Engineer: Which surface of the target, octanoyltransferase from Shewanella loihica, does this nanobody cover?

The target sequence is: MPLKDTVLHIRHLGRQDYESVWHAMQEYTDNRDETSRDELWIVEHPPVFTQGQAGKSEHILNPGDIPVIQVDRGGQVTYHGPGQLVAYPLLDIKRLKIGVRQLVTDIEQSIVKMLALYGIEAYPKADAPGVYVEERKIASLGLRIRKGCSFHGLALNVDMDMSPFQRINPCGYAGLEMAQCKPLKGPQSVEEAGEKLIQTFSQELGYQHLEHHQGLTD

The starting nanobody is: DVQLVESGGGLVQPGGSLRLSCAASGFTFSNYYMGWFRQAPGKEREFIGTIDPDGSDSWYAVSEKGRFTISRDNSKNTLYLQMNSLRPEDTAVYYCAREDNDDLGDDQLYWGQGTLVTVSS

Backbone model:
């Protein structure tokens, strides 16, 4: 299998508006073919609530001034804001020879292994997507697959204002507690977290060749 | 309750064909990606392929290209696996699975019970 010769292209987007990156993901996914790159986009967003396809409005309790956007990813409502590492894997999973569930598992394991570098014991749950530490959710996952290619992805809480999570029932579960990395002696910044996640993600998925890019243009 | 029931397995000679079925109930079948997996004796469960919710697109493990075809009939809540040119190494228990990227709920209802395919002369 030639996956070991496949380059994973890492795009560092910085802090970017959610909708512009979302539409860029849709455009990339809709226009890609067998020759297109596998990419991982690393980004932070200004504050935003996103409602996935399974989302119910009852889980949006008090959004205040934070915009609520209906999106095409899987899952329920979640929150993005400064200090949260967001990573979007734009992968042709046909080349990986895996199904949708295995991709979710591999992403979860990438996060678990990254947190383990800091001595943090994290785990996925079979009945709730995401990564947990001591029953608190530290990372959220929601993907979309089109024509065997993924988009959307994961959000890891690093050093952020956690109060907006109190304005929603994240993943549709009332009373779900959220955690983040910095108080747990994990990564201290989004940049540090991103560097470590890229390492464990590439190892878990089997990419041995990485190329780094700034922004969405080459 | 999510239920997936595979059928159509059996003994077949090398070079032969089988069509497996998976009857689904307890969920809105047409909303989900569905997959086929297999597990040979003493080996880990292996991915065969996945089909999207409306059946318009599918993808397979490279080694199974051209021999196996996944289809679905959403009006009958049924997933199919057509297997051609069977080989002894295809001997395994075959499982259908609901694959989803959100609300990965009850693991014990994620897989069917399996149907045994034996390829032997």
């Amino acid at each position: 299998m030639p996956l070991k010769d496949t380059v994973l292209h890492i795009r560092h987007l910085g802090r970017q508006d959610y909708e512009s990156v979302w539409h860029a993901m849709q455009e990339y996914t809709d226009n890609r073919d067998e020759t297109s790159r596998d990419e991982l986009w690393i980004v932070e967003h200004p504050p935003v609530f996103t409602q996935g396809q399974a989302g119910k409005s009852e889980h949006i309790l008090n959004p205040g001034d934070i915009p609520v956007i209906q999106v095409d990813r899987g899952g329920q409502v979640t929150y993005h804001g400064p200090g949260q590492l967001v990573a979007y894997p734009l992968l042709d999973i046909k080349r990986l020879k895996i199904g949708v569930r295995q991709l979710v598992t591999d992403i979860e394991q990438s996060i678990v292994k990254m947190l383990a570098l800091y001595g943090i014991e994290a785990y996925p749950k079979a009945d709730a997507p995401g990564v947990y530490v001591e029953e608190r959710k530290i990372a959220s996952l929601g993907l979309r697959i089109r024509k065997g290619c993924s988009f959307h992805g994961l959000a890891l809480n690093v050093d952020m204002d956690m109060s907006p999570f109190q304005r929603i029932n994240p993943c549709g579960y009332a009373g779900l507690e959220m955690a983040q990395c910095k108080p747990l002696k994990g990564p201290q910044s989004v940049e540090e977290a991103g560097e470590k996640l890229i390492q464990t993600f590439s190892q878990e998925l089997g990419y041995q060749h990485l190329e780094h890019h700034q922004g969405l243009t080459d | 309750d999510v239920q997936l029931v595979e059928s159509g397995g059996g003994l077949v000679q090398p070079g032969g064909s089988l069509r497996l079925s998976c009857a689904a109930s307890g969920f809105t079948f047409s909303n989900y990606y569905m997959g086929w997996f297999r597990q040979a004796p003493g080996k880990e469960r292996e991915f065969i392929g996945t089909i999207d919710p409306d059946g318009s697109d599918s993808w397979y493990a490279v080694s199974e290209k051209g021999r196996f075809t996944i289809s679905r009939d959403n009006s009958k809540n049924t997933l199919y696996l057509q297997m051609n040119s069977l080989r002894p190494e295809d001997t395994a228990v075959y499982y259908c699975a609901r694959e989803d990227n959100d609300d990965l709920g009850d693991d014990q209802l994620y897989w069917g019970q399996g149907t045994l395919v034996t390829v032997s002369s």

Analyst: It covers helices and a loop from target Ile93 to Val104, a strand from Leu141 to Arg146, and nearby loops. Hydrophobic side chains and accessible backbone sit among lysines and arginines. Numbering is sequential along each chain, with no antibody scheme. All structures and outcomes here are computed, and none is measured.

Engineer: In the model, does changing the binder's aspartate 102 to leucine and aspartate 107 to tyrosine tighten or loosen the complex?

Analyst: It probably loosens it, so the start remains the parent, our best design so far. In CDR3, Leu102 turns glancing contacts into hydrophobic packing, while Tyr107 trades a salt bridge with target Arg101 for packing. The binder shifts, and its Phe47 leaves target Ile98 and Gly99, which may offset those gains.

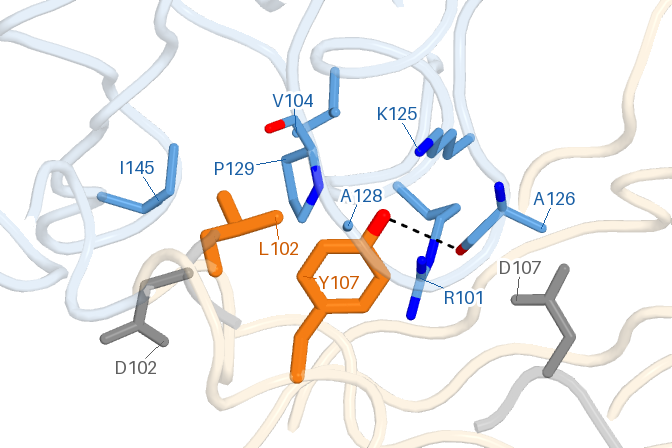
Aspartate 102 to leucine and aspartate 107 to tyrosine, old side chains gray and new orange, with target Arg101, Val104 and Pro129 in blue. The close-ups each come from a single predicted structure, whose polar contacts are dashed; some don't hold up in repeat predictions, and the text doesn't count them.

Engineer: What happens to affinity with tryptophan 59 to leucine?

Analyst: Predicted affinity falls sharply. In CDR2, Trp59 rests against target Ile93, Lys94, Ile145 and Gly148 and hydrogen bonds to the Ile98 backbone. The candidate has no reliable placement, perhaps because leucine cannot replace that broad ring.

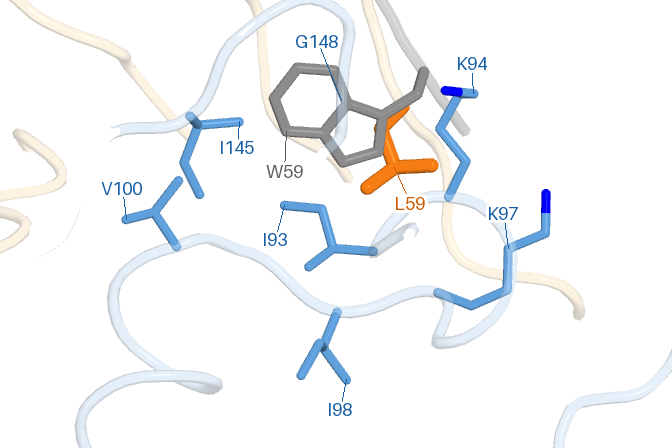
Tryptophan 59 to leucine, near target Ile93, Lys94 and Ile98.

Engineer: Do aspartate 107 to tyrosine and leucine 109 to glutamine leave the target bound more firmly?

Analyst: Yes, far more firmly in the prediction, and this candidate becomes the parent. In a shifted pose, Tyr107 gives up the salt bridge, lies against target Val104 and Pro129, and makes hydrogen bonds involving backbone with Arg101 and Leu141. Gln109 meets target Arg101, whereas leucine had no stable contact. The credit belongs to the pair.

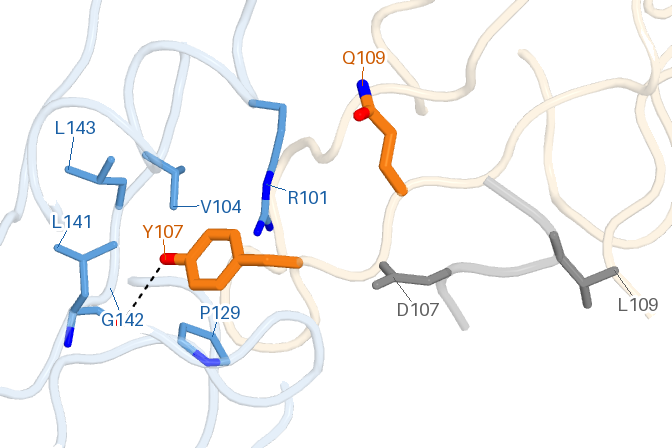
Aspartate 107 to tyrosine and leucine 109 to glutamine, near target Arg101, Val104 and Pro129.

Engineer: Do aspartate 57 to leucine and glutamine 108 to methionine tighten or loosen the complex?

Analyst: They loosen the modelled complex greatly, leaving no dependable pose. In the parent, Asp57 of CDR2 forms a salt bridge with target Lys94, while Gln108 of CDR3 only grazes the target. Losing the charge pair may matter, but either substitution could be responsible.

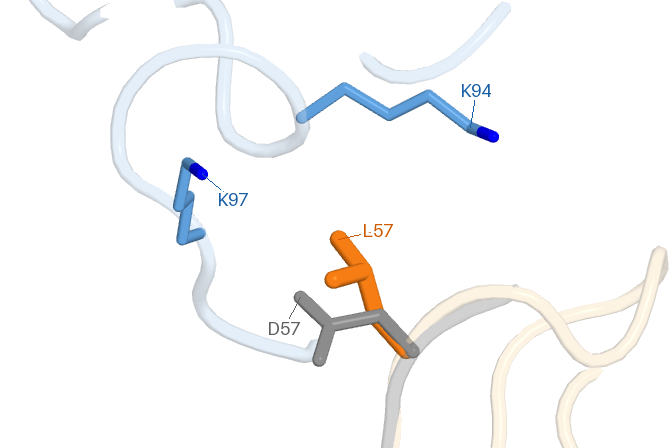
Aspartate 57 to leucine, near target Lys94 and Lys97.

Engineer: How does affinity respond to aspartate 57 to glutamate?

Analyst: Predicted affinity holds about steady, and the parent stays. The longer acid keeps the salt bridge to target Lys94 and adds packing there. New salt bridges from CDR3 to target Arg144 and Arg146 bring no evident benefit.

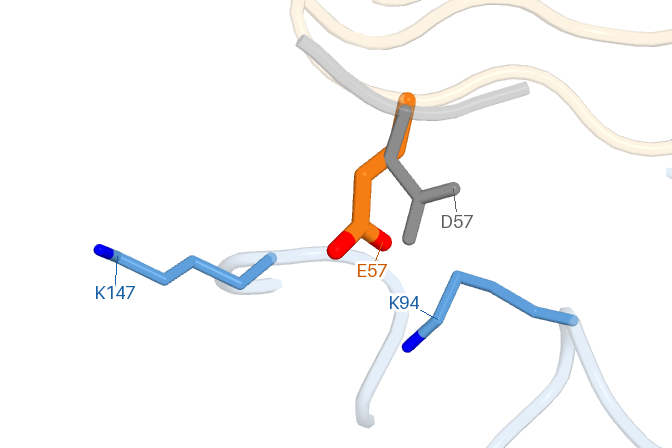
Aspartate 57 to glutamate, near target Lys94 and Lys147.

Engineer: Is the target held more firmly with tyrosine 33 to asparagine and glycine 105 to methionine?

Analyst: No, far less firmly in the model, which finds no convincing pose. Tyr33 in CDR1 had covered target Val100 and Ile145 and bonded to the backbone of Lys147 and Gly148, while Gly105 in CDR3 hardly made contact. Losing either the ring or glycine's flexibility could explain it.

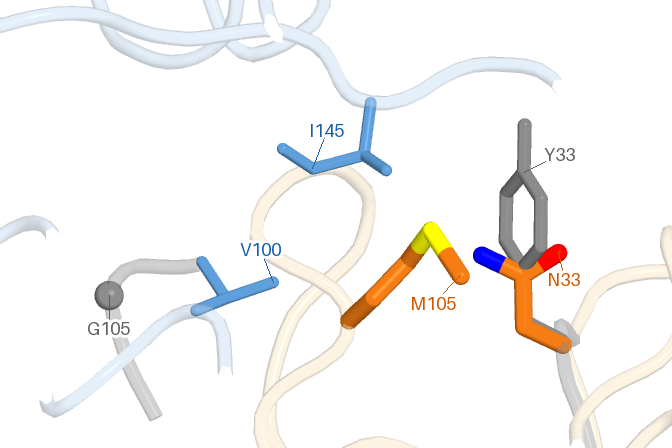
Tyrosine 33 to asparagine and glycine 105 to methionine, with target Val100 and Ile145.

Engineer: Does tyrosine 107 to phenylalanine tighten or loosen the complex?

Analyst: Neither; the modelled complex is about as tight, and the parent keeps tyrosine. Phenylalanine loses the hydrogen bond to target Leu141 but still covers Val104 and Pro129, adding Gly142 and Leu143. The hydroxyl therefore seems dispensable.

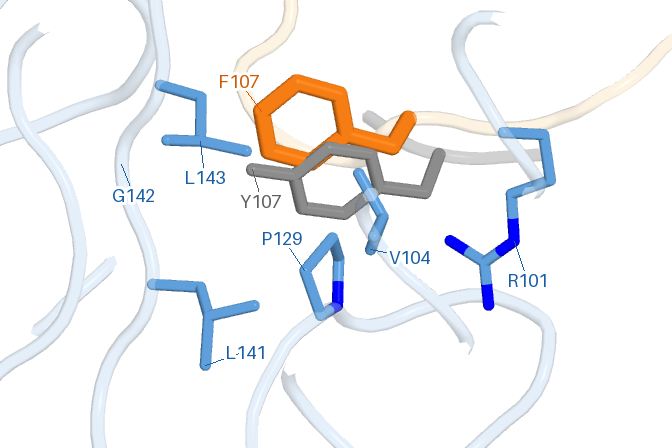
Tyrosine 107 to phenylalanine, near target Val104, Pro129 and Leu141.

Engineer: What does aspartate 100 to proline do to affinity?

Analyst: Predicted affinity rises, making this the parent. The CDR3 aspartate only brushed target Val100, whereas proline nestles against Val100 and Arg101. Its nonpolar ring plausibly suits that surface and may steady the loop. Binder Asp57 now touches target Lys94 without a salt bridge.

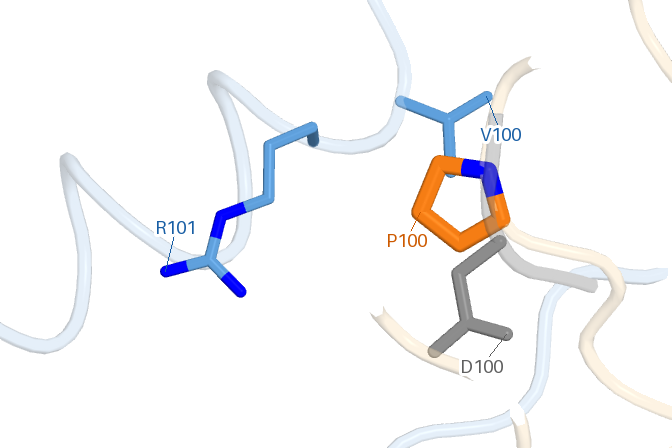
Aspartate 100 to proline, near target Val100 and Arg101.

Engineer: Do tyrosine 33 to aspartate and aspartate 102 to phenylalanine give a firmer hold?

Analyst: No, the predicted hold is about as firm, so neither is kept. Asp33 retains contact with target Val100 but loses Ile145 and the Gly148 hydrogen bond. Phe102 replaces faint contacts with packing against target Gly74, Val104, Pro129 and Gly142. A gain may be cancelling a loss.

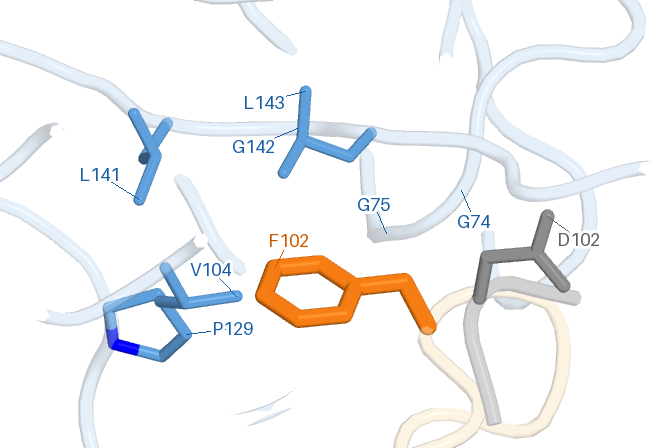
Aspartate 102 to phenylalanine, near target Gly74, Val104 and Pro129.

Engineer: On this parent, does tryptophan 59 to leucine tighten or loosen the complex?

Analyst: It probably loosens the modelled complex. Leucine keeps target Lys94 but exchanges Ile93 and Lys97 for Lys147 and Gly148, and its side chain cannot hydrogen bond to Ile98. The binder moves, and its Tyr33 loses its hold on target Val100 and Ile145.

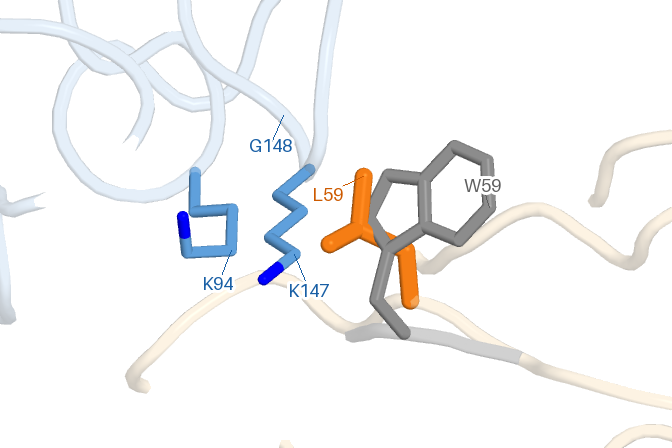
Tryptophan 59 to leucine, near target Lys94, Lys147 and Gly148.

Engineer: What happens to affinity with tryptophan 59 to tyrosine?

Analyst: Computed affinity falls steeply. Tyrosine preserves the packing against target Ile93, Lys94 and Lys97 and the bond to Ile98. Binder Tyr107 loses its backbone hydrogen bond to target Arg101, but the contacts do not explain so large a drop.

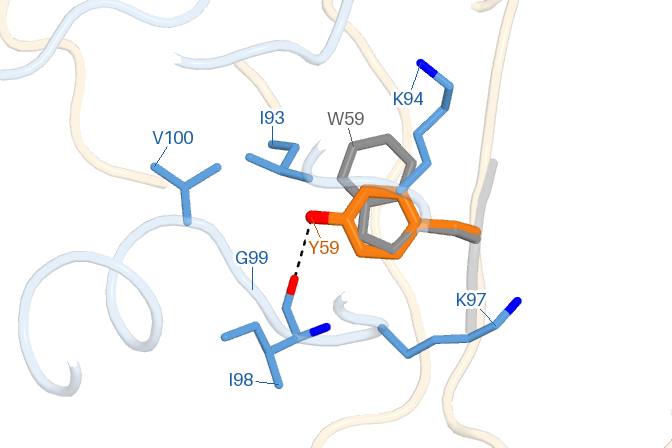
Tryptophan 59 to tyrosine, near target Ile93, Lys97 and Ile98.

Engineer: Does tyrosine 33 to threonine leave the target bound more firmly?

Analyst: No, much less firmly, as modelled. Threonine makes no lasting contact where tyrosine reached target Val100, Ile145 and Gly148. The pose changes, and binder Trp59 leaves target Ile93 and Lys97. Tyr33 may help position this parent.

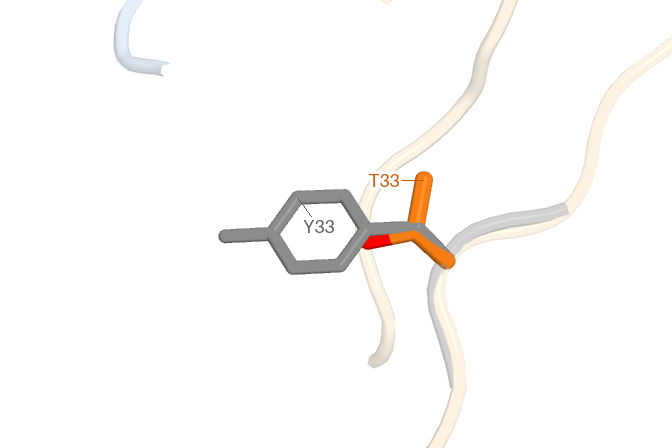
Tyrosine 33 to threonine, with no target residue near enough to draw.

Engineer: Does aspartate 102 to leucine, by itself, tighten or loosen the complex?

Analyst: It tightens the modelled complex, and this candidate becomes the parent. Aspartate merely skimmed the target, while leucine settles against its Val100, Val104, Leu143 and Ile145, a hydrophobic patch likely to prefer it. The first candidate made the same leucine contacts, so the surrounding sequence appears to matter.

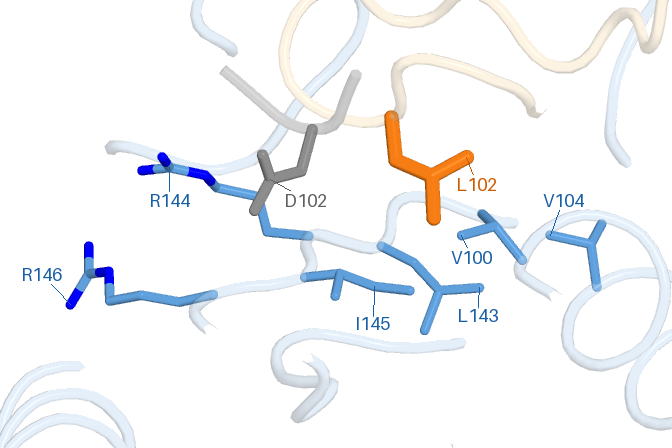
Aspartate 102 to leucine, near target Val100, Val104, Leu143 and Ile145.

Engineer: How does affinity change with glycine 105 to leucine?

Analyst: Predicted affinity stays roughly level, so glycine remains. Leucine turns a marginal contact into packing against target Ala54, Gly75 and Gln76. Binder Tyr107 loses its bond to target Leu143, however, and binder Gln108 leaves target Asp127, possibly balancing the gain.

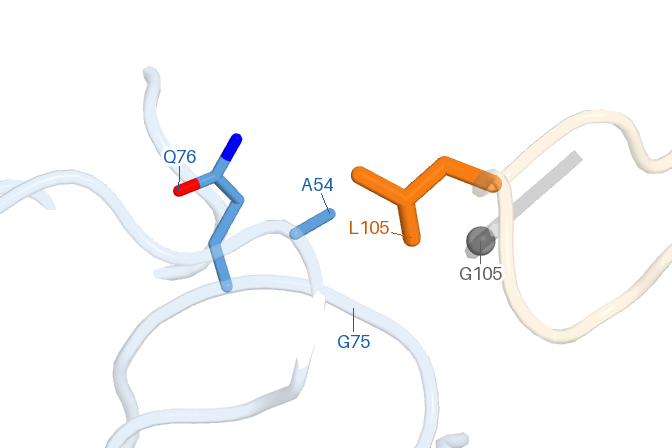
Glycine 105 to leucine, near target Ala54, Gly75 and Gln76.

Engineer: Is binding firmer with tryptophan 59 to tyrosine and tyrosine 107 to valine?

Analyst: No, it is predicted to be less firm. Tyr59 keeps tryptophan's partners, while Val107 retains target Pro129 but loses Val104 and the Leu143 bond. Valine may be too short, though Tyr59 was already unfavorable alone.

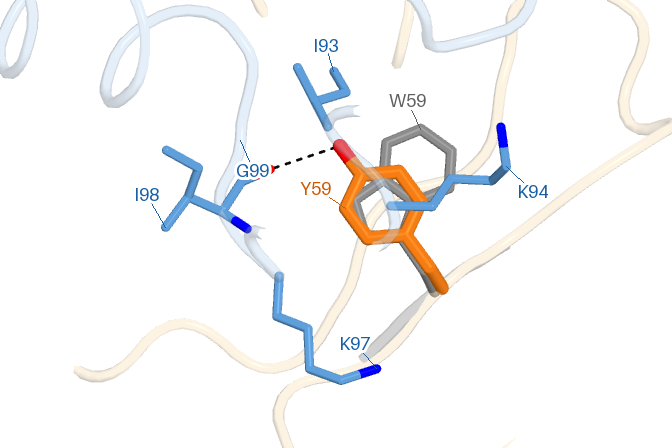
Tryptophan 59 to tyrosine, near target Lys94, Lys97 and Ile98.

Engineer: Do threonine 50 to methionine and glutamate 99 to phenylalanine tighten or loosen the complex?

Analyst: They loosen it greatly in the model. Met50 in CDR2 presses against target Gly99, which threonine scarcely reached. Phe99 in CDR3 touches target Gly99 and Val100 but lacks glutamate's hydrogen bonds to the Val100 and Arg101 backbone. That loss is a plausible cause, although neither substitution is tested alone.

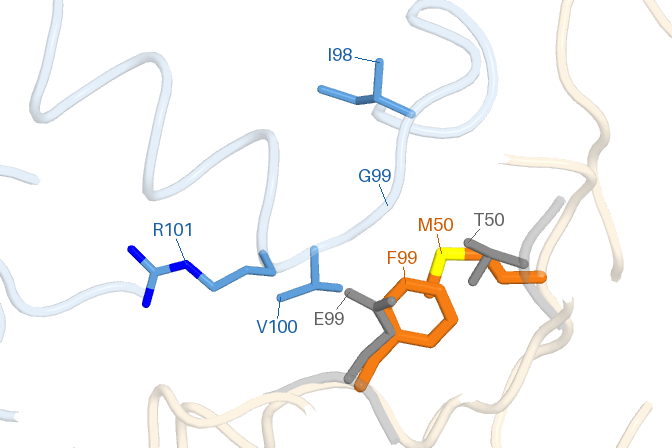
Threonine 50 to methionine and glutamate 99 to phenylalanine, near target Gly99, Val100 and Arg101.

Engineer: Which candidate ranks best overall?

Analyst: The one carrying Pro100, Leu102, Tyr107 and Gln109, which is predicted to bind far better than the start.

Its sequence is: DVQLVESGGGLVQPGGSLRLSCAASGFTFSNYYMGWFRQAPGKEREFIGTIDPDGSDSWYAVSEKGRFTISRDNSKNTLYLQMNSLRPEDTAVYYCAREPNLDLGDYQQYWGQGTLVTVSS

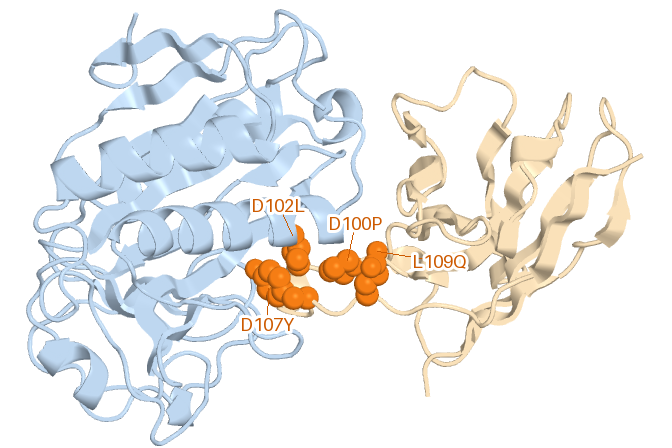
The whole final complex, target pale blue and binder pale orange, with side chains that differ from the start as orange spheres.

Engineer: What does this target want from a binder?

Analyst: The predictions favor nonpolar CDR3 side chains over target Val100, Val104, Pro129, Leu143 and Ile145: proline at binder position 100, leucine at 102, and tyrosine or phenylalanine at 107. Binder Gln109 lies against target Arg101, though its contribution is never isolated. Around that core, they favor side chains that both pack and hydrogen bond to target backbone, namely the binder's Trp59, Tyr33 and probably Glu99.

They argue against leucine or tyrosine at 59, and against shrinking residue 33, which breaks even only alongside Phe102. Paired hydrophobic substitutions at 50 and 99, or 57 and 108, also fare poorly. Extra salt bridges and added packing at 105 bring no clear predicted gain, so more contact does not by itself make a better design.